Researcher: The site on this Bacillota YkuS family protein is largely helical, with charged and polar side chains crowded among hydrophobic ones. How can an antibody Fv cover the greasy parts without burying charges unpartnered?

The target is: MERKIAVEDGLAPVKEFLRNKGYQVVGMQSGQQVDGAVVSGMDNNMMDIQNVVIDAPVVNARGKTPQDILQELESKWLH

The starting Fv is: VH: DVQLQESGPSLVKPSQTLSLTCSVTGDSITRGQWSWIRKFPGNRLEYMGYVTIVGKTFYNPSLKSRISITRDTSKNQYYLDLNSVTTEDTATYYCANNGLEYWGQGTLVTVSA VL: DIVLTQSPATLSVTPGNSVSLSCRASQSVDMFVHWYQQKSHESPRLLIKASSTRMSGIPSRFSGSGSGTDFTLSINSVETEDFGMYFCQQELSNPETFGGGTKLEIK

In silico complex, binder last:
């Protein structure tokens, strides 16, 4: 089964990219366990994530292309 | 200071498998994503596919099951195999990091009987 | 596949003049278009990433703009070293695709 990634709702291009690459994409409020998460970076206060189950890497999308984001997720998955 | 260099045959017969090697220096291939791109006569570029940091592959659907991209981390090399080639696969083949900032010099492969 | 249409196919310019190269996508690619230069017998060189981000070492006379479907590469005061092919590429939809190129040549 492909990895599952939570993506903040305001990051539509990232969701589209990850889905096109075969990843499962869910919202931040889904309550599902995920293999990674992508946030907009407007959350310098960002840990208001009470509705997100995070035992997984979190990547800040600010200033990054969707390909950069995927590469960063993969790097974090190896470590 | 990443450098990439393609190697392999310059002539391949129709129906055979085209096999190319990309040798990477200046970084470990386990820390990047690595792509193959080709340029046809007439200046048309085609993104063929890439292999990710975790070894997952993504291929251009136009190449379907003909393409395979693999790695040998002990040699710091990655490979292109393209099965069942025709004359329409004649092109200059490039290896590149994914993000396409660092490219090899390119190698012309001609498919001809 | 997303088709990228570059225009004009050939652009003749006298050094010192400014030019704009167009790339139009068949559907929105947000800002995820990249621009490359390729000179004869060389590999492509990444100039602009994500519509407007100039890569390190690229002269400031190169700039990019656009989002959605319409993208522009601008070259202020073209220099003789700038002649060659220019390609755009989208990196949002699979497969990644390139435009057909614009040849920039001396007038």
């Amino acid at each position: 089964m492909e990895r599952k990634i939570a993506v903040e709702d305001g990051l539509a291009p990232v969701k589209e990219f990850l889905r096109n690459k075969g990843y499962q994409v869910v919202g931040m409020q889904s309550g599902q366990q995920v293999d990674g998460a992508v946030v907009s970076g407007m959350d310098n206060n960002m840990m208001d994530i009470q509705n997100v189950v995070i035992d997984a890497p979190v990547v800040n999308a600010r200033g990054k292309t969707p390909q950069d984001i995927l590469q960063e997720l993969e790097s974090k998955w190896l470590h | 200071d990443v450098q990439l260099q393609e190697s392999g045959p310059s002539l391949v017969k129709p129906s055979q498998t085209l096999s190319l090697t990309c040798s990477v220096t200046g970084d470990s291939i386990t820390r990047g994503q690595w792509s193959w791109i080709r340029k046809f006569p007439g200046n048309r570029l085609e993104y063929m596919g890439y292999v990710t940091i975790v070894g997952k592959t993504f291929y251009n659907p136009s190449l379907k099951s003909r393409i395979s991209i693999t790695r040998d981390t002990s040699k710091n090399q990655y490979y292109l195999d393209l099965n069942s080639v025709t004359t329409e696969d004649t092109a200059t083949y490039y290896c590149a990091n994914n993000g396409l900032e660092y490219w090899g010099q390119g190698t012309l492969v001609t498919v001809s009987a | 596949d997303i088709v990228l249409t570059q225009s004009p196919a050939t652009l003749s310019v006298t050094p010192g003049n400014s030019v704009s190269l167009s790339c139009r996508a068949s559907q929105s690619v947000d800002m995820f278009v990249h621009w490359y230069q390729q000179k004869s017998h060389e590999s492509p060189r990444l100039l602009i990433k994500a519509s407007s981000t100039r890569m390190s070492g690229i002269p400031s006379r190169f700039s990019g703009s656009g989002s959605g479907t319409d993208f522009t590469l601008s070259i202020n005061s073209v220099e003789t070293e700038d002649f060659g092919m220019y390609f755009c590429q989208q990196e949002l939809s699979n497969p990644e695709t390139f435009g057909g190129g614009t040849k920039l040549e001396i007038k």

Modeller: Every structure and outcome here is a computed prediction, not a laboratory measurement. Numbering runs sequentially along each chain, without an antibody scheme. Binder residues carry VH or VL, and unprefixed residues are the target's.

Researcher: VL D30 rests against P13, and VL A50 grazes T65. Could VL D30→A + VL A50→L cost the binder some grip?

Modeller: No, the predicted grip stays about the same, so the starting design stands. VL A30 still meets P13, and VL L50 covers G63, K64 and T65. Hydrogen bonds to Q67 shift from VH to VL, so gains and losses may cancel.

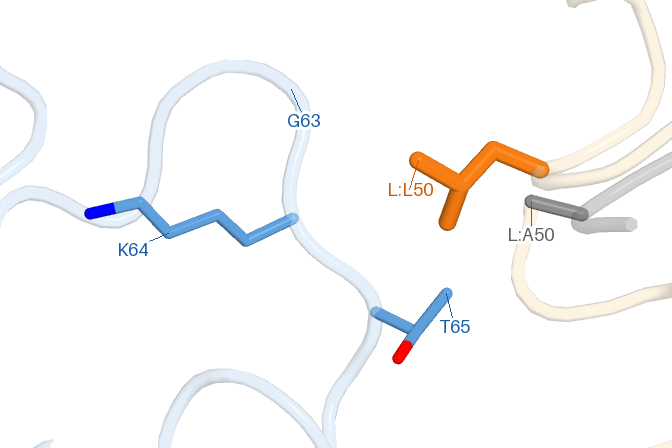
VL A50→L beside G63, K64 and T65, with the old side chain gray, the new one orange and target residues blue. Here and below, any dashes link polar atoms that lie close in one sampled model; the description keeps to bonds found in a majority of the models.

Researcher: In CDR-H2, VH I53 lies against Q71, E74, S75 and L78, and VH V54 against E74 and L78. Would VH I53→Y + VH V54→F hurt binding?

Modeller: Yes, it's predicted to hurt badly. The candidate has no reliable placement on the target. The rings may be too bulky against this helix, though either could be responsible.

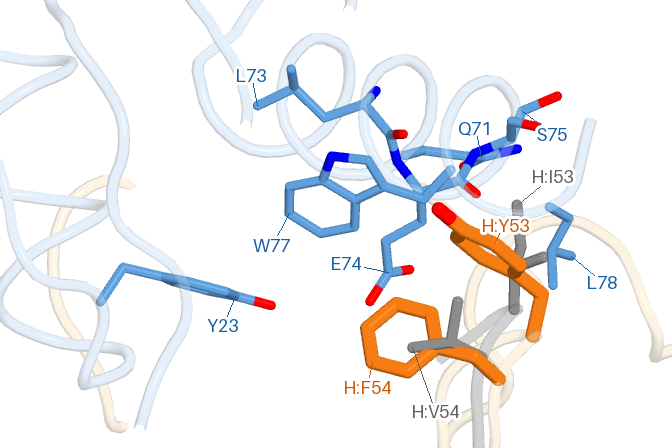
VH I53→Y + VH V54→F laid onto the earlier pose, near Q71, E74, S75 and L78.

Researcher: VL N94 only brushes N20 and K21. Is VH V54→I + VL N94→T an improvement?

Modeller: Yes, a predicted improvement, and it becomes the best design so far. VH I54 keeps the contacts with E74 and L78, while VL T94 hydrogen-bonds to K21. The extra methylene or the new bond could help, but their effects aren't separated.

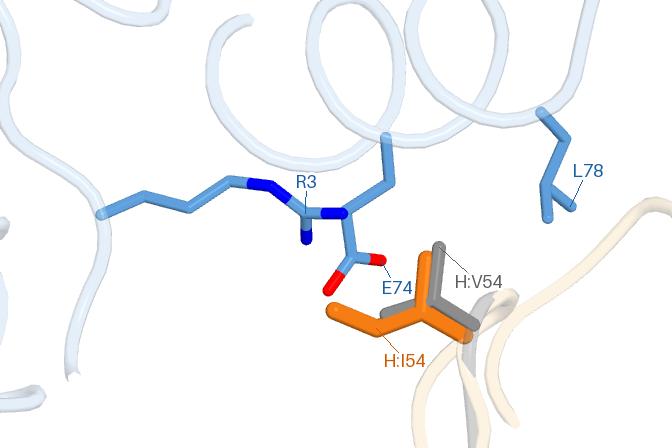
VH V54→I near R3, E74 and L78.

Researcher: VH T30 skims L78, while VH Y50 leans on K21 and hydrogen-bonds to it and Q67. Could VH T30→M + VH Y50→T loosen the grip?

Modeller: No, the modelled grip holds about level, and neither edit is kept. VH M30 remains peripheral, VH T50 makes no lasting contact, and VH K56 meets Y23. The tyrosine's bonds appear dispensable here.

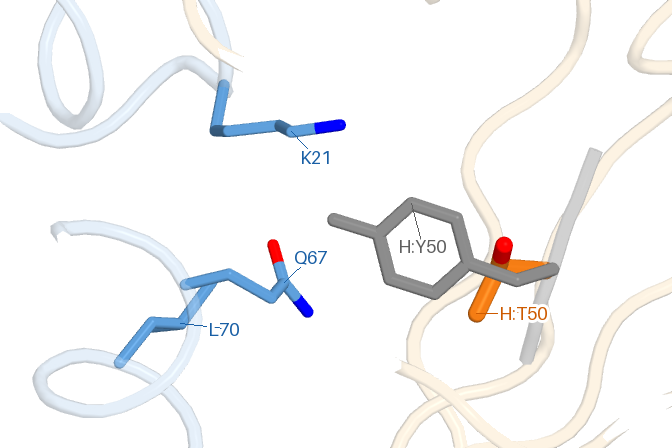
VH Y50→T near K21, Q67 and L70.

Researcher: VH I54 touches E74 and L78, and framework residue VL K49 forms a salt bridge with D68. Would VH I54→R + VL K49→E hurt?

Modeller: Yes, severely, in the prediction. No trustworthy binding arrangement emerges. Glutamate would face the like charge of D68, and arginine brings a long, charged chain to a partly hydrophobic patch, so both are suspects.

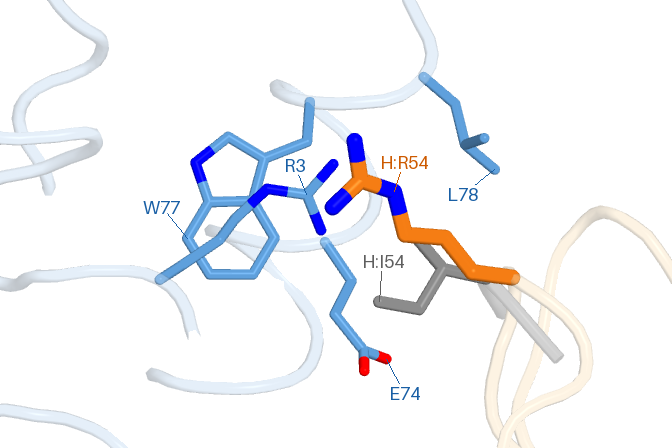
VH I54→R laid onto the earlier pose, near R3, E74, W77 and L78.

Researcher: VH N98, in CDR-H3, sits against Q67. Does VH N98→Y improve on the best design so far?

Modeller: No, it's predicted to be on par and isn't adopted. The ring also meets Q67. Hydrogen bonds appear at Q71 and N20, perhaps offsetting those lost at E74 and the broken salt bridge to D68.

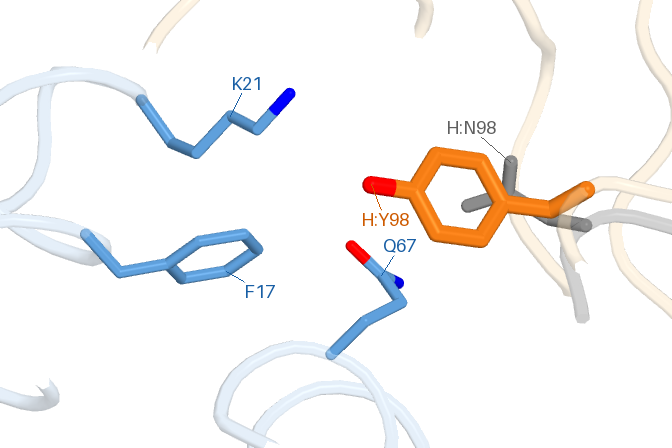
VH N98→Y near F17, K21 and Q67.

Researcher: Could VH T30→M alone, at that glancing contact with L78, cost any grip?

Modeller: No, the computed grip is much as before, so threonine stays. Methionine hardly reaches L78 either, suggesting this position lies outside the working interface.

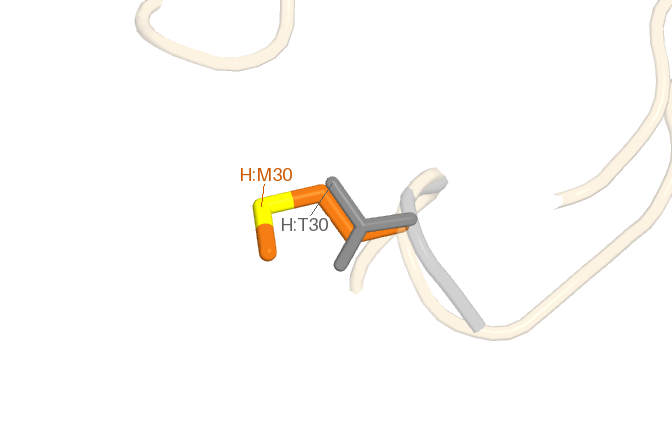
VH T30→M, with no target residue close enough to be drawn.

Researcher: VH F58 lies against K21. Would VH F58→E hurt how the binder sticks?

Modeller: Yes, it's predicted to hurt. Glutamate forms a salt bridge with K21, but VH Y50 loses its bond to Q67 and VL L92 leaves E16. An exposed ion pair may not repay the cost of shedding water and losing the ring.

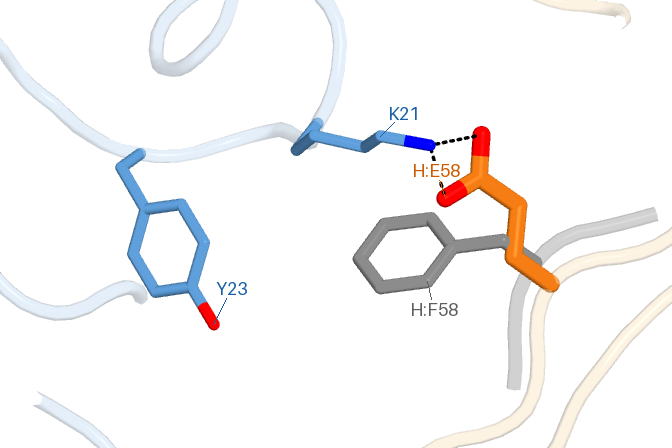
VH F58→E near K21 and Y23.

Researcher: VH T52 touches and hydrogen-bonds to E74. Is VH T52→G an improvement?

Modeller: Yes, predicted binding improves, making this the best design so far. Glycine scarcely contacts E74, VH Y50 leaves K21, and VH I54 leaves L78. Those losses don't explain the gain. Possibly glycine gives the loop room or backbone freedom to settle.

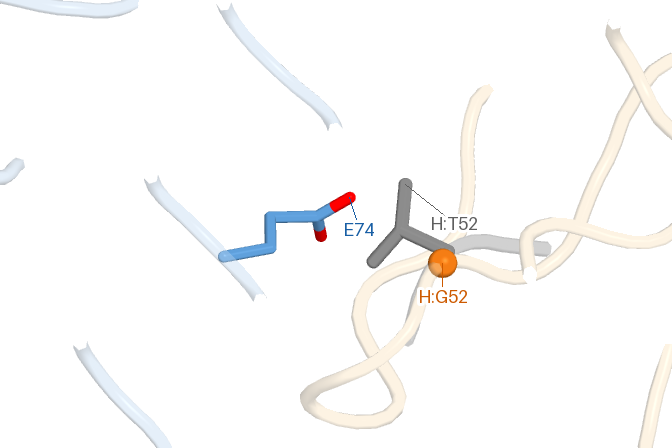
VH T52→G beside E74.

Researcher: VH R31 grazes Q71, and VL L92 covers P13 and E16. Could VH R31→V + VL L92→G weaken the grip?

Modeller: Yes, the predicted grip loosens greatly. VH V31 stays marginal and VL G92 has no stable contact, while new hydrogen bonds to T65 and Q67 fail to compensate. Uncovering P13 is the likelier cause, though it isn't isolated.

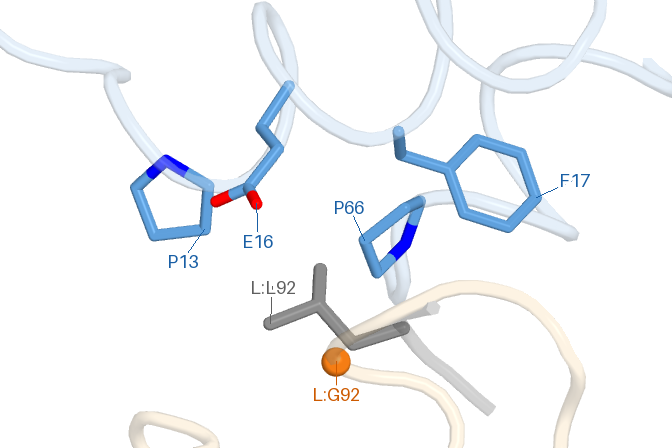
VL L92→G near P13, E16, F17 and P66.

Researcher: VH N98 still rests against Q67. Would VH N98→Y hurt with VH G52 in place?

Modeller: Yes, now it's predicted to hurt a great deal. VH Y98 touches Q67 and adds a backbone hydrogen bond, but VH I53 leaves Q71 and VH I54 trades E74 for R3. The same edit was neutral alongside VH T52, so the glycine-bearing loop may be more easily displaced.

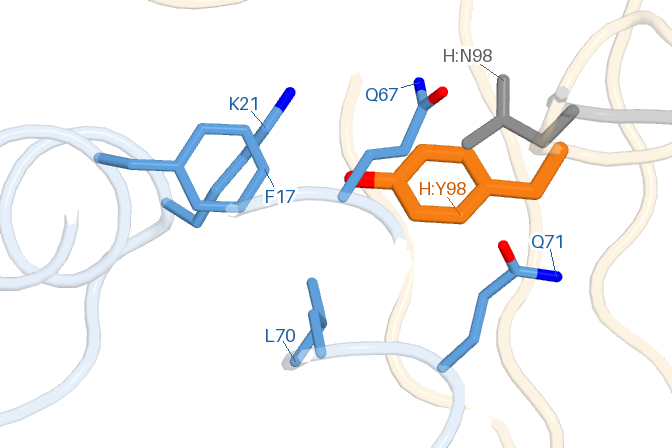
VH N98→Y near F17, K21, Q67, L70 and Q71.

Researcher: VH I54 now meets E74 and W77. Is VH I54→F better than the best design so far?

Modeller: No, it's a large predicted step backward. The ring lies against R3 and L78 instead, and VH I53 loses Q71 and S75. Its bulk probably pushes the loop out of place, which also fits the earlier aromatic pair.

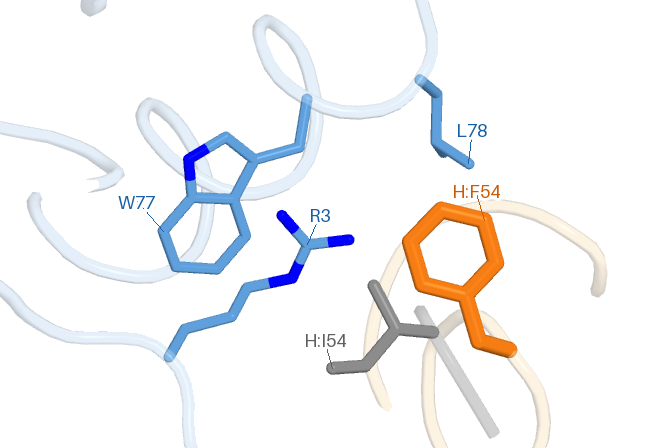
VH I54→F near R3, W77 and L78, with the old binder laid onto the new pose.

Researcher: VH G52 makes only slight contact with E74. Could VH G52→N cost some grip?

Modeller: Yes, the modelled grip loosens. Asparagine hydrogen-bonds to E74, but VH I53 loses Q71, and VH I54 loses E74 and W77. Threonine also makes that bond and trails glycine, so room here seems worth more than the bond.

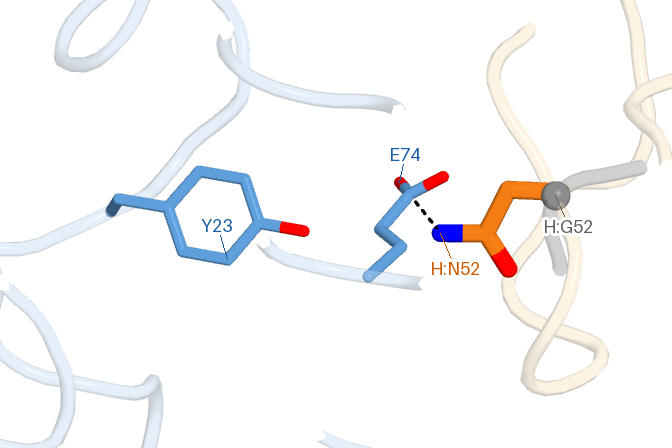
VH G52→N near Y23 and E74.

Researcher: VL D30 touches P13, and VL T94 now just skims N20 and K21. Would VL D30→L + VL T94→F hurt?

Modeller: Yes, predicted binding suffers heavily. VL L30 keeps P13 and VL F94 presses against K21, but VL E96 loses its salt bridge to K21 and VL F32 leaves P13. The ring may crowd out the lysine's partner, although the leucine could share the blame.

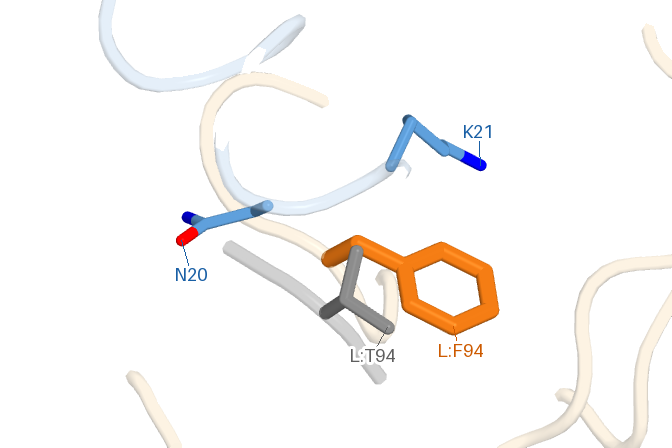
VL T94→F beside N20 and K21.

Researcher: VH F58 covers K21 and Y23, while VL F32 spans P13, T65 and P66. Is VH F58→A + VL F32→L an improvement?

Modeller: No, it's a predicted step backward. VH A58 hardly reaches K21, and VL L32 keeps T65 and P66 but misses P13. Both edits shrink the hydrophobic cover, so either could account for it.

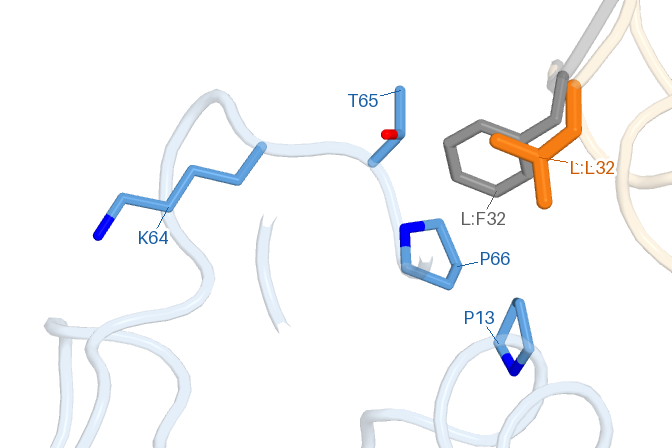
VL F32→L near P13, K64, T65 and P66.

Researcher: VH I53 lies along Q71, E74 and S75. Could VH I53→N loosen the hold?

Modeller: Yes, the computed hold weakens sharply. Asparagine meets E74 and L78 but misses Q71 and S75, and VH I54 slips off E74. A branched hydrocarbon probably fits this helix face better than an amide that is costly to bury.

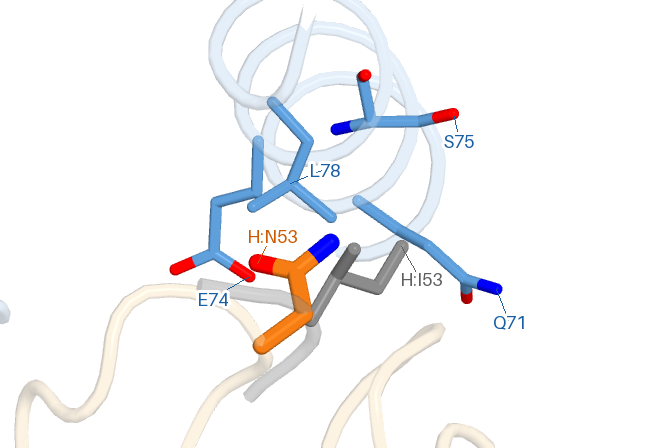
VH I53→N near Q71, E74, S75 and L78.

Researcher: VH Q33 touches Q71 and hydrogen-bonds to E74, and VL L92 meets P13 and E16. Would VH Q33→M + VL L92→V hurt?

Modeller: No, it's predicted to help, and both edits are kept. VH M33 lies against L70, Q71 and E74, while VL V92 retains P13. Hydrogen bonds form from VH N98 to Q67 and from the VH I54 backbone to E74. Methionine reaching hydrophobic L70 is a plausible reason, but the edits share the result.

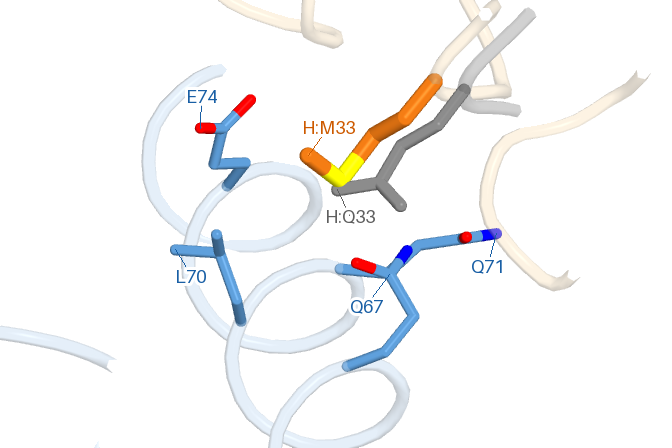
VH Q33→M near Q67, L70, Q71 and E74.

Researcher: Which design comes out best overall?

Modeller: That candidate, which carries VH Q33→M + VH T52→G + VH V54→I + VL L92→V + VL N94→T. It is predicted to bind far better than the start, with a confidently modelled interface.

Its sequence is: VH: DVQLQESGPSLVKPSQTLSLTCSVTGDSITRGMWSWIRKFPGNRLEYMGYVGIIGKTFYNPSLKSRISITRDTSKNQYYLDLNSVTTEDTATYYCANNGLEYWGQGTLVTVSA VL: DIVLTQSPATLSVTPGNSVSLSCRASQSVDMFVHWYQQKSHESPRLLIKASSTRMSGIPSRFSGSGSGTDFTLSINSVETEDFGMYFCQQEVSTPETFGGGTKLEIK

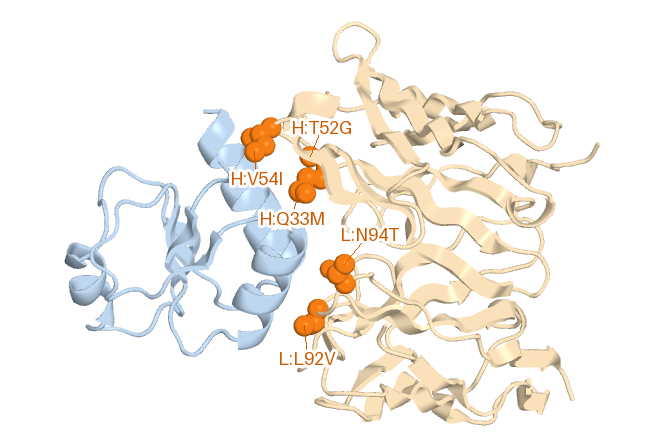
The whole final complex, with the target pale blue, the binder pale orange and side chains differing from the start as orange spheres.

Researcher: So what does this target want from a binder?

Modeller: The predictions favor nonaromatic hydrophobic side chains along the helix from L70 to L78: methionine at VH 33 and isoleucines at VH 53 and VH 54. Glycine suits VH 52, and the loop's backbone supplies hydrogen bonds to E74.

Around P13, the favored design has a ring at VL 32 and a branched hydrophobic residue at VL 92. K21 takes phenylalanine at VH 58 and glutamate at VL 96, with a small polar neighbor at VL 94. Lysine at VL 49 pairs with D68, while VH N98 and VL E91 hydrogen-bond to Q67.

The predictions argue against a ring at VH 54, tyrosine at VH 98 alongside VH G52, asparagine at VH 52 or VH 53, and glutamate at VH 58. Paired edits also cast doubt on bulk at VL 94, glycine at VL 92 and an acid facing D68. Here, a new hydrogen bond or salt bridge is a poor trade if it disturbs the close fit of neighboring side chains.